# Fitting a minibinder to a TetR-family helical surface

The surface covered by the binder was largely helical, with a nonpolar patch on one side, a cluster of charged side chains on the other, and acidic loops at its edges. It belonged to a TetR-family regulatory protein from Streptosporangiales, possibly a single domain of it. All structures and binding effects described here were computed, and none was measured.

Target sequence: MVVVAKSRYPSVWAREAAERAAEERRAAEPPSSPTRAQIVRAAVEILDAEGLDALSMRRLGAKLGMGATSLYWYVANKTELLDLAIDEIYREVEVPEEGHWQLAASVFAYSMRQTLLRHPWAARLIGTRANIGPNSMAVAEKCLALFQNAGFHGVEADHAVTTLMAYVLGITTTETAWRETVAAAKMSVEEWLAQHKPAIEYAVRDLPRLRSLMKEVQGDVDPREAQAVRFDFGLKAMLDGLAARLPAS

Starting binder sequence: MSKEEKYVRILAKAVLSERKYYGYDPDDEETKKLDKKILKSILNYLFGWDDYTDDEIAELFEEEEEEEED

Structure prediction before any mutation:
Amino acid sequence: MVVVAKSRYPSVWAREAAERAAEERRAAEPPSSPTRAQIVRAAVEILDAEGLDALSMRRLGAKLGMGATSLYWYVANKTELLDLAIDEIYREVEVPEEGHWQLAASVFAYSMRQTLLRHPWAARLIGTRANIGPNSMAVAEKCLALFQNAGFHGVEADHAVTTLMAYVLGITTTETAWRETVAAAKMSVEEWLAQHKPAIEYAVRDLPRLRSLMKEVQGDVDPREAQAVRFDFGLKAMLDGLAARLPAS
Amino acid sequence: MSKEEKYVRILAKAVLSERKYYGYDPDDEETKKLDKKILKSILNYLFGWDDYTDDEIAELFEEEEEEEED
Repeated sequence: MVVVAKSRYPSVWAREAAERAAEERRAAEPPSSPTRAQIVRAAVEILDAEGLDALSMRRLGAKLGMGATSLYWYVANKTELLDLAIDEIYREVEVPEEGHWQLAASVFAYSMRQTLLRHPWAARLIGTRANIGPNSMAVAEKCLALFQNAGFHGVEADHAVTTLMAYVLGITTTETAWRETVAAAKMSVEEWLAQHKPAIEYAVRDLPRLRSLMKEVQGDVDPREAQAVRFDFGLKAMLDGLAARLPAS
Repeated sequence: MSKEEKYVRILAKAVLSERKYYGYDPDDEETKKLDKKILKSILNYLFGWDDYTDDEIAELFEEEEEEEED
């Protein structure tokens, strides 16, 4: 049995809740902190341009014209910064609040996928974190409403949201991970495939189903087109399956 | 703006933004053909909307490209 280690330190979200309560006791109108928002946006810019490994408190300080020590007043460590950065990109996610629920869910799924492709560093991180910041929770609330209005009740609405999000994250994370692997090799997708073709052909030599599939992958199908077809297939199959759980209208 | 128009514009924006991730040249004619093909496929397969013309799709992409650059 594998035991997952628990954090002994409060999350940035728990600490912010405590800070908010203290501020409400001291002031009727709590002060704005645009410096924190500026720090988070700068972190997202570094992550987008240079990737996760380039993000450090020193690099962020250099970008902002601040010393790393000054940054620690706002963010305790890189882990908290990443939590804040992830929550920031959820502001880009659109969840339609009107219209037929299957179509609205499809639009949300594409909006979420678009957001993850714009911020590929986030796709793998979201699946390993609690994601309880204000922007992510606002998206979750709207997704819950979408399925509740469709007729899912109680925990089934939560199951539907979870199913949809797991699909979008899983298929998009695979897409970004593969692209990162090819980019790290410093070659085009075409060059990478050509270099690995002999190894792939040997690996599937006695595996007729995989061999037949590999012929389709090595054809003239554009990678964007192939990925779009893959995304749409699973999305429609899943939403149709959810629809089958509802009473006929 | 109708709900249909709002949906289609979000989908068009999604198609346009992923070409940057894939490294495609937005001014290349083969890229433009692919963008159109993908959006029409989404609209037909997921939405059952198969009556968008090539001109309507091209106009949507031009409008969304202008907004994206702002």

The 70-residue binder met the target mainly through its first two helices. Each trial altered the reference, meaning the best design so far, and was compared with it. All substitutions were in the binder, and residues numbered above 70 belong to the target.

## Trial 1: E18→A

E18, in helix 1, formed salt bridges with the target's R113 and R224 while lying near the like-charged E175. Alanine scored far below the reference. No reliable binding pose emerged, suggesting that this version of the binder depended on the carboxylate.

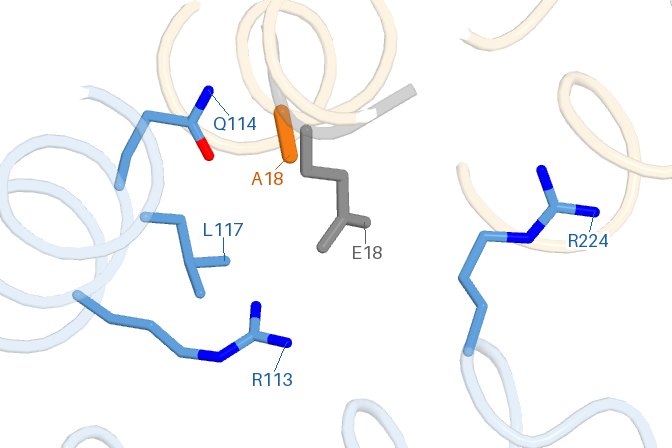
E18→A beside target R113, Q114, L117 and R224, with the old side chain gray, the new one orange and target residues blue. Here and below, any dashes link polar atoms that lie close in one sampled model; the text goes by what most predictions agree on, which may be fewer bonds.

## Trial 2: K3→A + S17→A + Y45→R

In helix 1, K3 rested against the target's E98 and S17 hydrogen-bonded to Q114. In helix 2, Y45 lay against D232, F233 and K236.

The combination brought a large predicted gain and became the reference. Both alanines still touched their neighbors, the backbone of A14 now hydrogen-bonded to Q114, and R45 formed a salt bridge with D232. That charge pairing plausibly helped, although no substitution was tested alone.

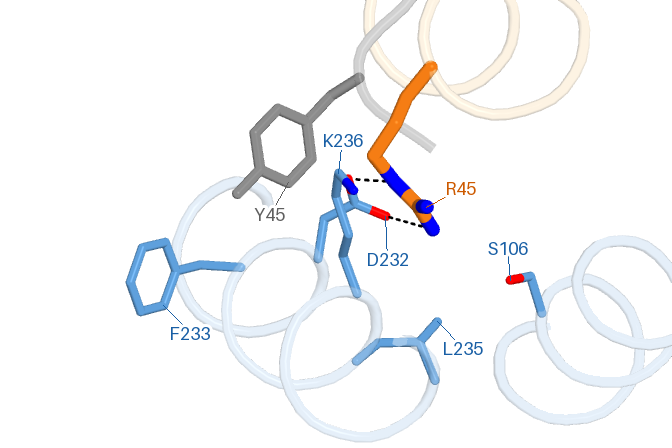
Y45→R with target D232, F233 and K236.

## Trial 3: A14→G + L34→Y

A14, in helix 1, touched the target's Y110 as well as Q114, while L34 in helix 2 sat against D222 and R224. The result was a large predicted loss. Glycine gave up Y110, tyrosine traded R224 for E225, and the salt bridge from E18 to R224 disappeared. Weaker packing or a disturbed arginine site could have been responsible.

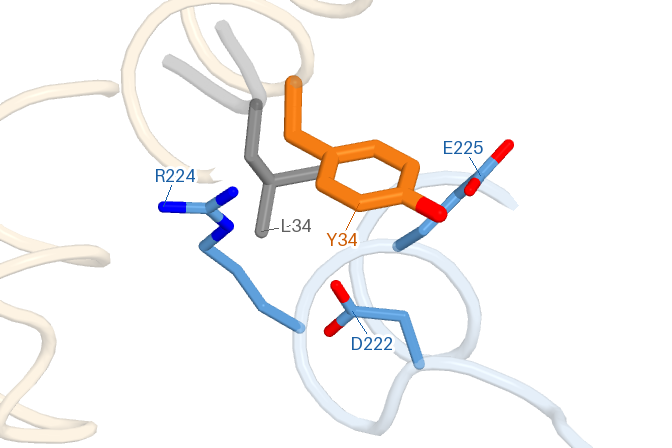
L34→Y with target D222, R224 and E225.

## Trial 4: E18→M + K37→S + F47→Y

E18 still bridged the target's R113 and R224. In helix 2, K37 paired with E225 and F47 touched L103.

This variant fell far below the reference. Methionine reached both arginines but had no charge to offer, serine made no lasting contact, and tyrosine stayed on L103. Losing salt bridges at two sites together may have been costly.

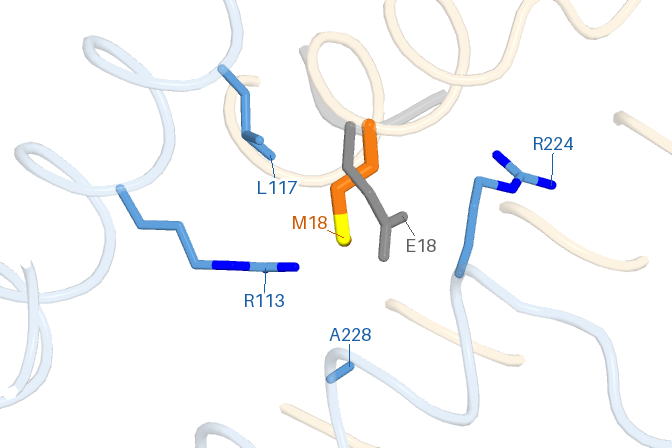
E18→M with target R113, L117 and R224.

## Trial 5: Y21→F + Y24→H + F47→T

Y21, in helix 1, nestled among the target's L117, P120, T176 and R179. The loop residue Y24 hydrogen-bonded to D222 and touched R224, and F47 met L103.

A large predicted loss followed. F21 retained only R179, H24 had no persistent partner, and T47 merely grazed L103. Contact thinned at every substituted site, so the cost could not be assigned to one.

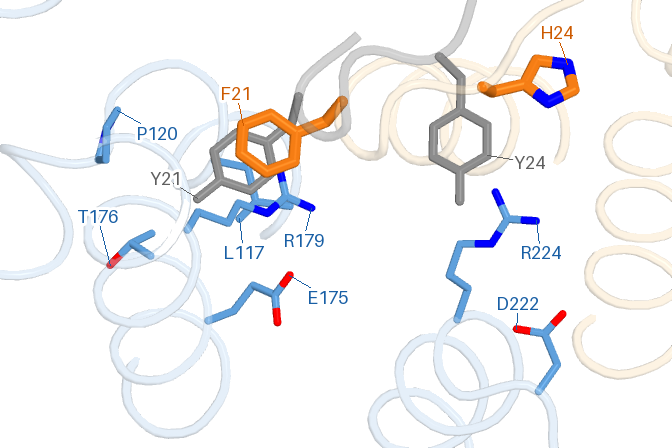
Y21→F + Y24→H with target L117, P120, T176, R179, D222 and R224.

## Trial 6: E18→A + Y24→E + T31→V

All three positions adjoined the target's R224: E18 through a salt bridge, Y24 through packing, and T31 only marginally, from helix 2. E18 also paired with R113, and Y24 bonded to D222.

The variant scored above the reference and replaced it. A18 touched R224, V31 remained peripheral, and E24 formed a new salt bridge with R224 despite the nearby acid D222. Alanine at 18 was thus tolerated here, unlike in trial 1. Either its companions or the substitutions inherited from trial 2 might have made the difference.

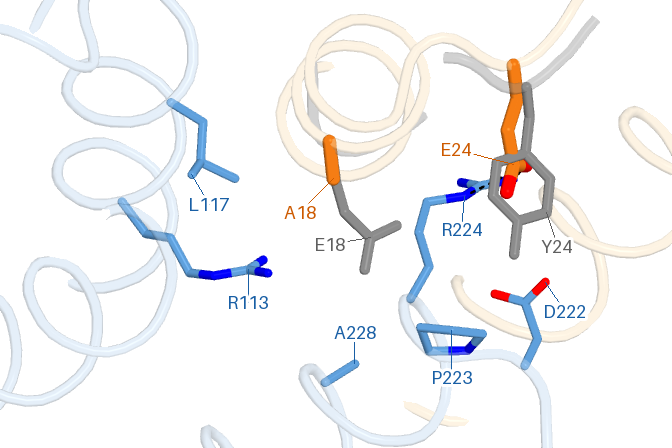
E18→A + Y24→E with target R113, D222 and R224.

## Trial 7: K20→D

K20, in helix 1, had no lasting contact with the target. Reversing its charge left the prediction essentially level, and the reference was kept. Aspartate likewise found no partner, which probably explained the indifference.

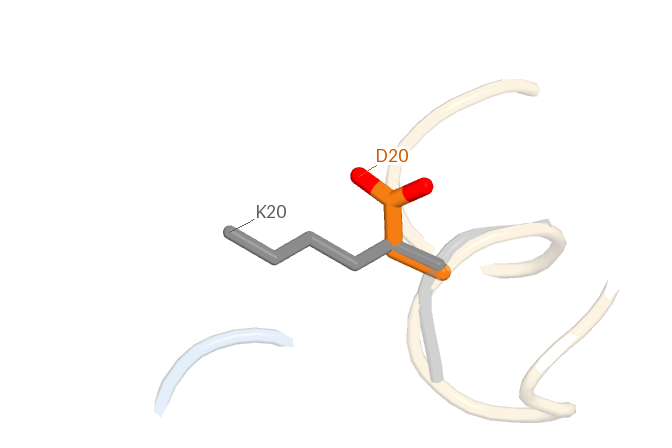
K20→D, with no target residue near enough to draw.

## Trial 8: Y21→F + Y22→R + L34→A

Next to Y21 and its pocket, Y22 hydrogen-bonded to the target's E175 and lay against R179, P223 and R224. L34 covered D222 and R224.

Together the substitutions produced a large predicted loss. F21 preserved the pocket contacts this time, but R22 lost the E175 bond and brought positive charge close to R224, while A34 no longer reached D222. Repulsion between the arginines was one likely contributor.

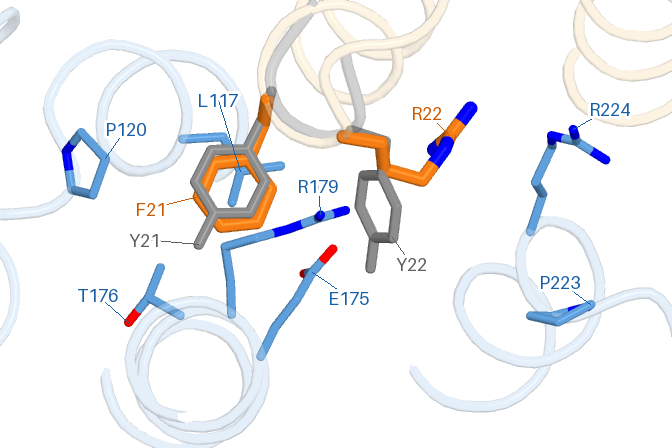
Y21→F + Y22→R with target L117, E175, R179 and R224.

## Trial 9: Y21→R + Y22→Q + I38→Y

The two tyrosines spanned the target from L117 to R224, and I38 in helix 2 packed against R224 and E225. The variant scored far below the reference and could not be placed on the target with confidence. Removing both rings, or crowding position 38, may have undone the fit.

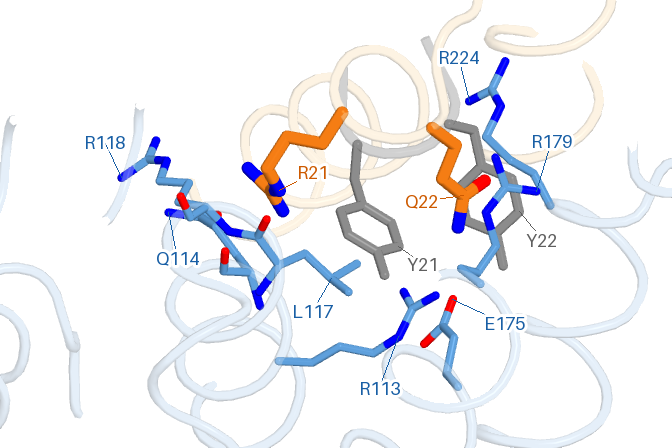
Y21→R + Y22→Q laid onto the earlier design's pose, with target L117, E175, R179 and R224.

## Trial 10: S41→G

S41, in helix 2, made no steady contact with the target. Glycine gave a predicted gain and was carried forward. It only brushed the target's D232, so the contacts did not explain the improvement.

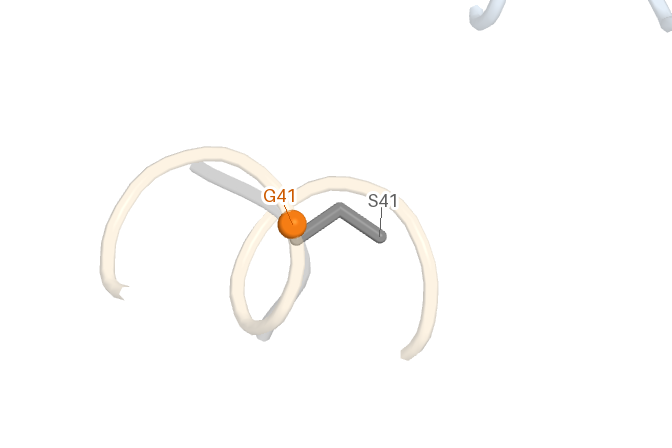
S41→G, with no target residue near enough to draw.

## Trial 11: K13→R + E24→Y

K13, in helix 1, formed a salt bridge with the target's E94, while E24 paired with R224 near D222.

The variant scored about even with the reference, which stayed. R13 kept the E94 bridge, and Y24 regained its hydrogen bond to D222. Since A18 was still present, its tolerance apparently did not require a replacement salt bridge from position 24.

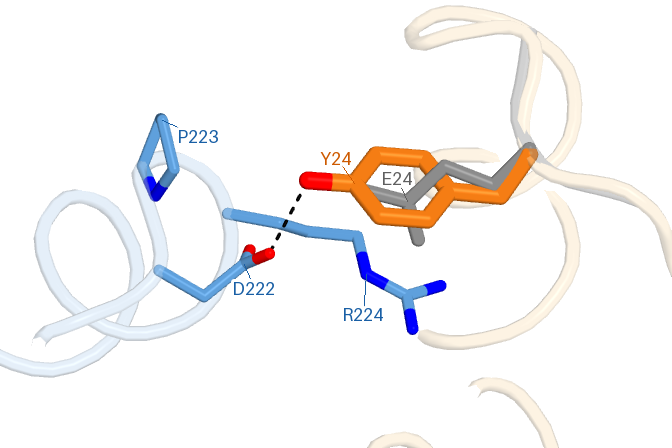
E24→Y with target D222, P223 and R224.

## Trial 12: R19→I + L46→Y

R19, in helix 1, leaned on the target's R224, and L46 in helix 2 fitted among Y110, D232 and L235. The predicted loss was large, and no dependable pose was found. Tyrosine may have been too bulky for the leucine's site, though the change at 19 could also have mattered.

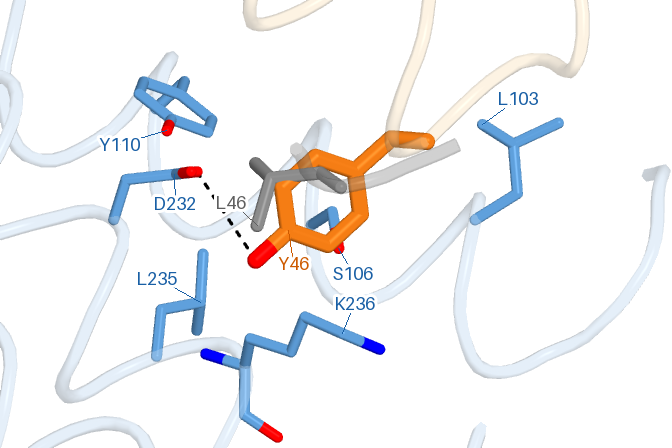
L46→Y with target Y110, D232 and L235.

## Trial 13: A3→R + R45→Q

A3 touched the target's E98, while R45 lay against V229 and paired with D232. This design came out far below the reference. R3 reached E98 and G99 without forming a salt bridge, and Q45 barely met D232 and K236. Read with trial 2, this suggested value in the R45–D232 pair, although position 3 changed both times.

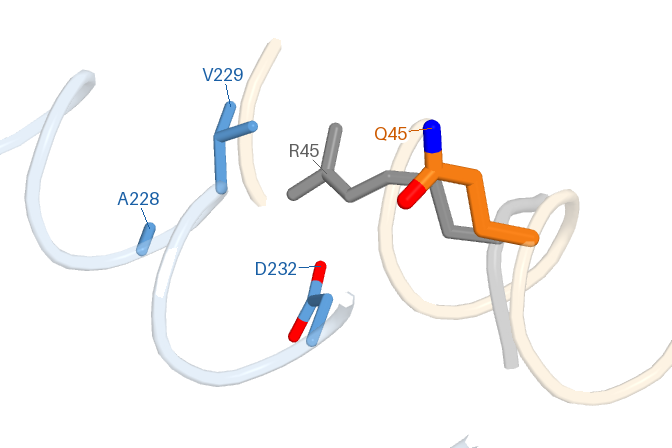
R45→Q with target A228, V229 and D232.

## Trial 14: Y7→W + L11→V + F47→I

In helix 1, Y7 covered the target's P96, L103, A104 and V107 and hydrogen-bonded to the backbone of E98. L11 touched V107 and Y110, and F47 touched L103 and S106.

The outcome was a predicted loss. W7 lacked the hydrogen bond and the A104 contact, V11 lost V107, and I47 lost S106. All three remained largely nonpolar, so the patch seemed to demand a particular shape as well.

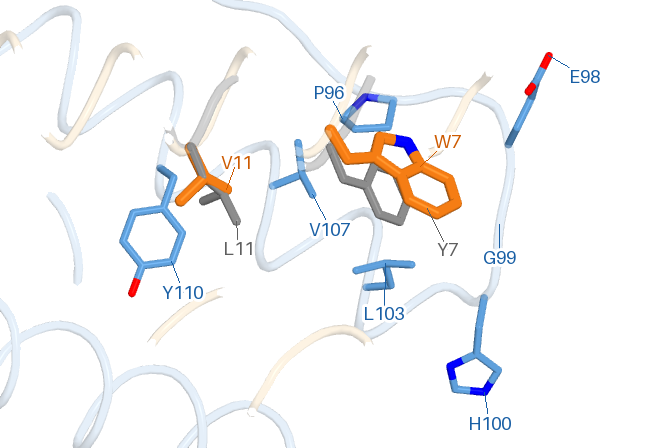
Y7→W + L11→V with target P96, E98, L103, V107 and Y110.

## Trial 15: K36→R

K36, in helix 2, had no regular partner on the target. Arginine made no appreciable difference to the prediction and was not adopted. It preserved the charge and likewise stayed clear of the interface.

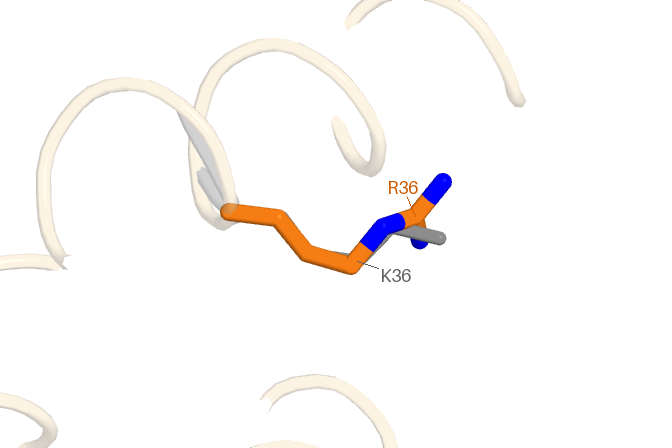
K36→R, with no target residue near enough to draw.

## Trial 16: F47→M + E64→A

F47 rested on the target's L103 and S106, whereas E64 in helix 3 made no stable contact.

The pair scored above the reference and took its place. M47 kept L103, the neighboring L46 picked up S106, and A64 stayed out of contact. Flexible methionine may have let helix 2 settle more comfortably, but an indirect effect of A64 could not be excluded.

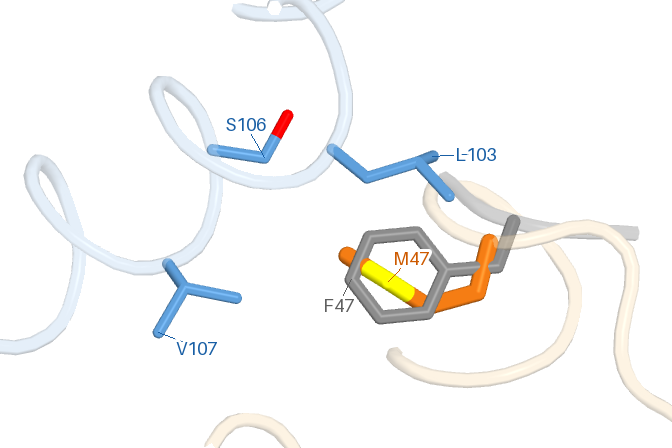
F47→M with target L103, S106 and V107.

## Trial 17: I10→Q + E24→Q

I10, in helix 1, packed against the target's E94, V107 and S111, and E24 paired with R224.

The glutamines led to a predicted loss. Q10 lost S111 and the K13–E94 bridge vanished, while Q24 hydrogen-bonded to D222 and R224. Because an uncharged residue at 24 had been tolerated in trial 11, placing a polar group beside V107 was the likelier cause.

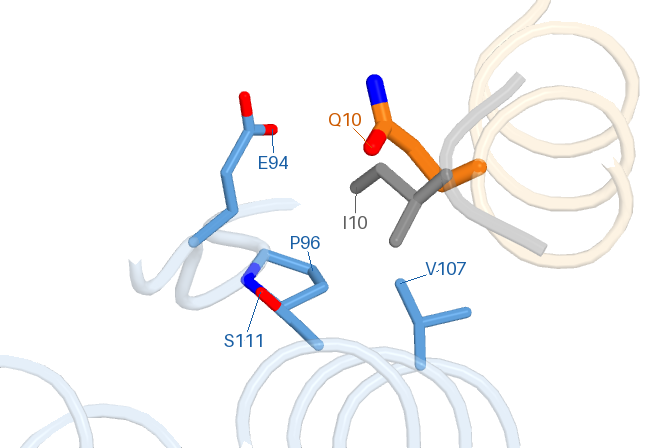
I10→Q with target E94, P96, V107 and S111.

## The final design and what the target favors

The best design came from trial 16 and carried K3→A + S17→A + E18→A + Y24→E + T31→V + S41→G + Y45→R + F47→M + E64→A. It scored far above the starting binder, with a confidently predicted interface.

Final binder sequence: MSAEEKYVRILAKAVLAARKYYGEDPDDEEVKKLDKKILKGILNRLMGWDDYTDDEIAELFEEAEEEEED

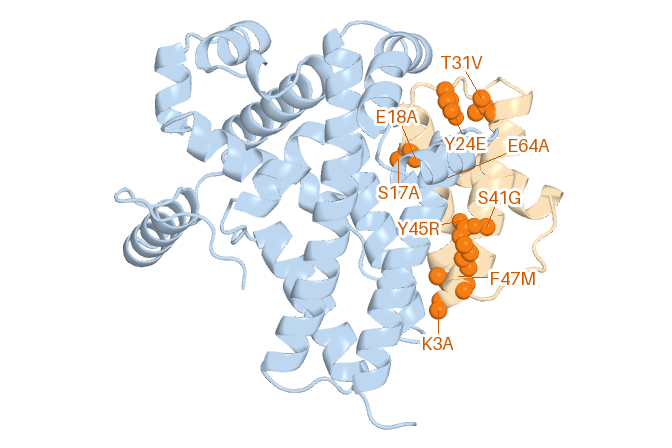
The final complex, with the target pale blue, the binder pale orange and side chains that differ from the start as orange spheres.

The predictions favored close nonpolar packing over the target's L103, V107 and Y110, supplied by binder I10, L11, A14, I42, L46 and M47, with Y7 adding a hydrogen bond to the E98 backbone. They also favored keeping Y21 against L117 and P120, and Y22 bonded to E175.

Around the target's R224, the preferred arrangement combined packing from binder A18, L34 and I38 with salt bridges from D35 and E24, although tyrosine also served at 24. Positive binder residues matched the target's acids: R9 and K13 at E94, K37 at E225, and R45 at D232. Glycine was preferred to serine at 41, while positions 20 and 36 tolerated the changes tried.

Predicted losses accompanied a polar residue at 10, extra bulk at 7, 34, 38 or 46, positive charge at 22, and removal of the charge at 37 or 45. These came from combined substitutions, so they are cautions rather than isolated effects. Position 18 added one more: removing a salt-bridging residue could be costly in one sequence and acceptable in another.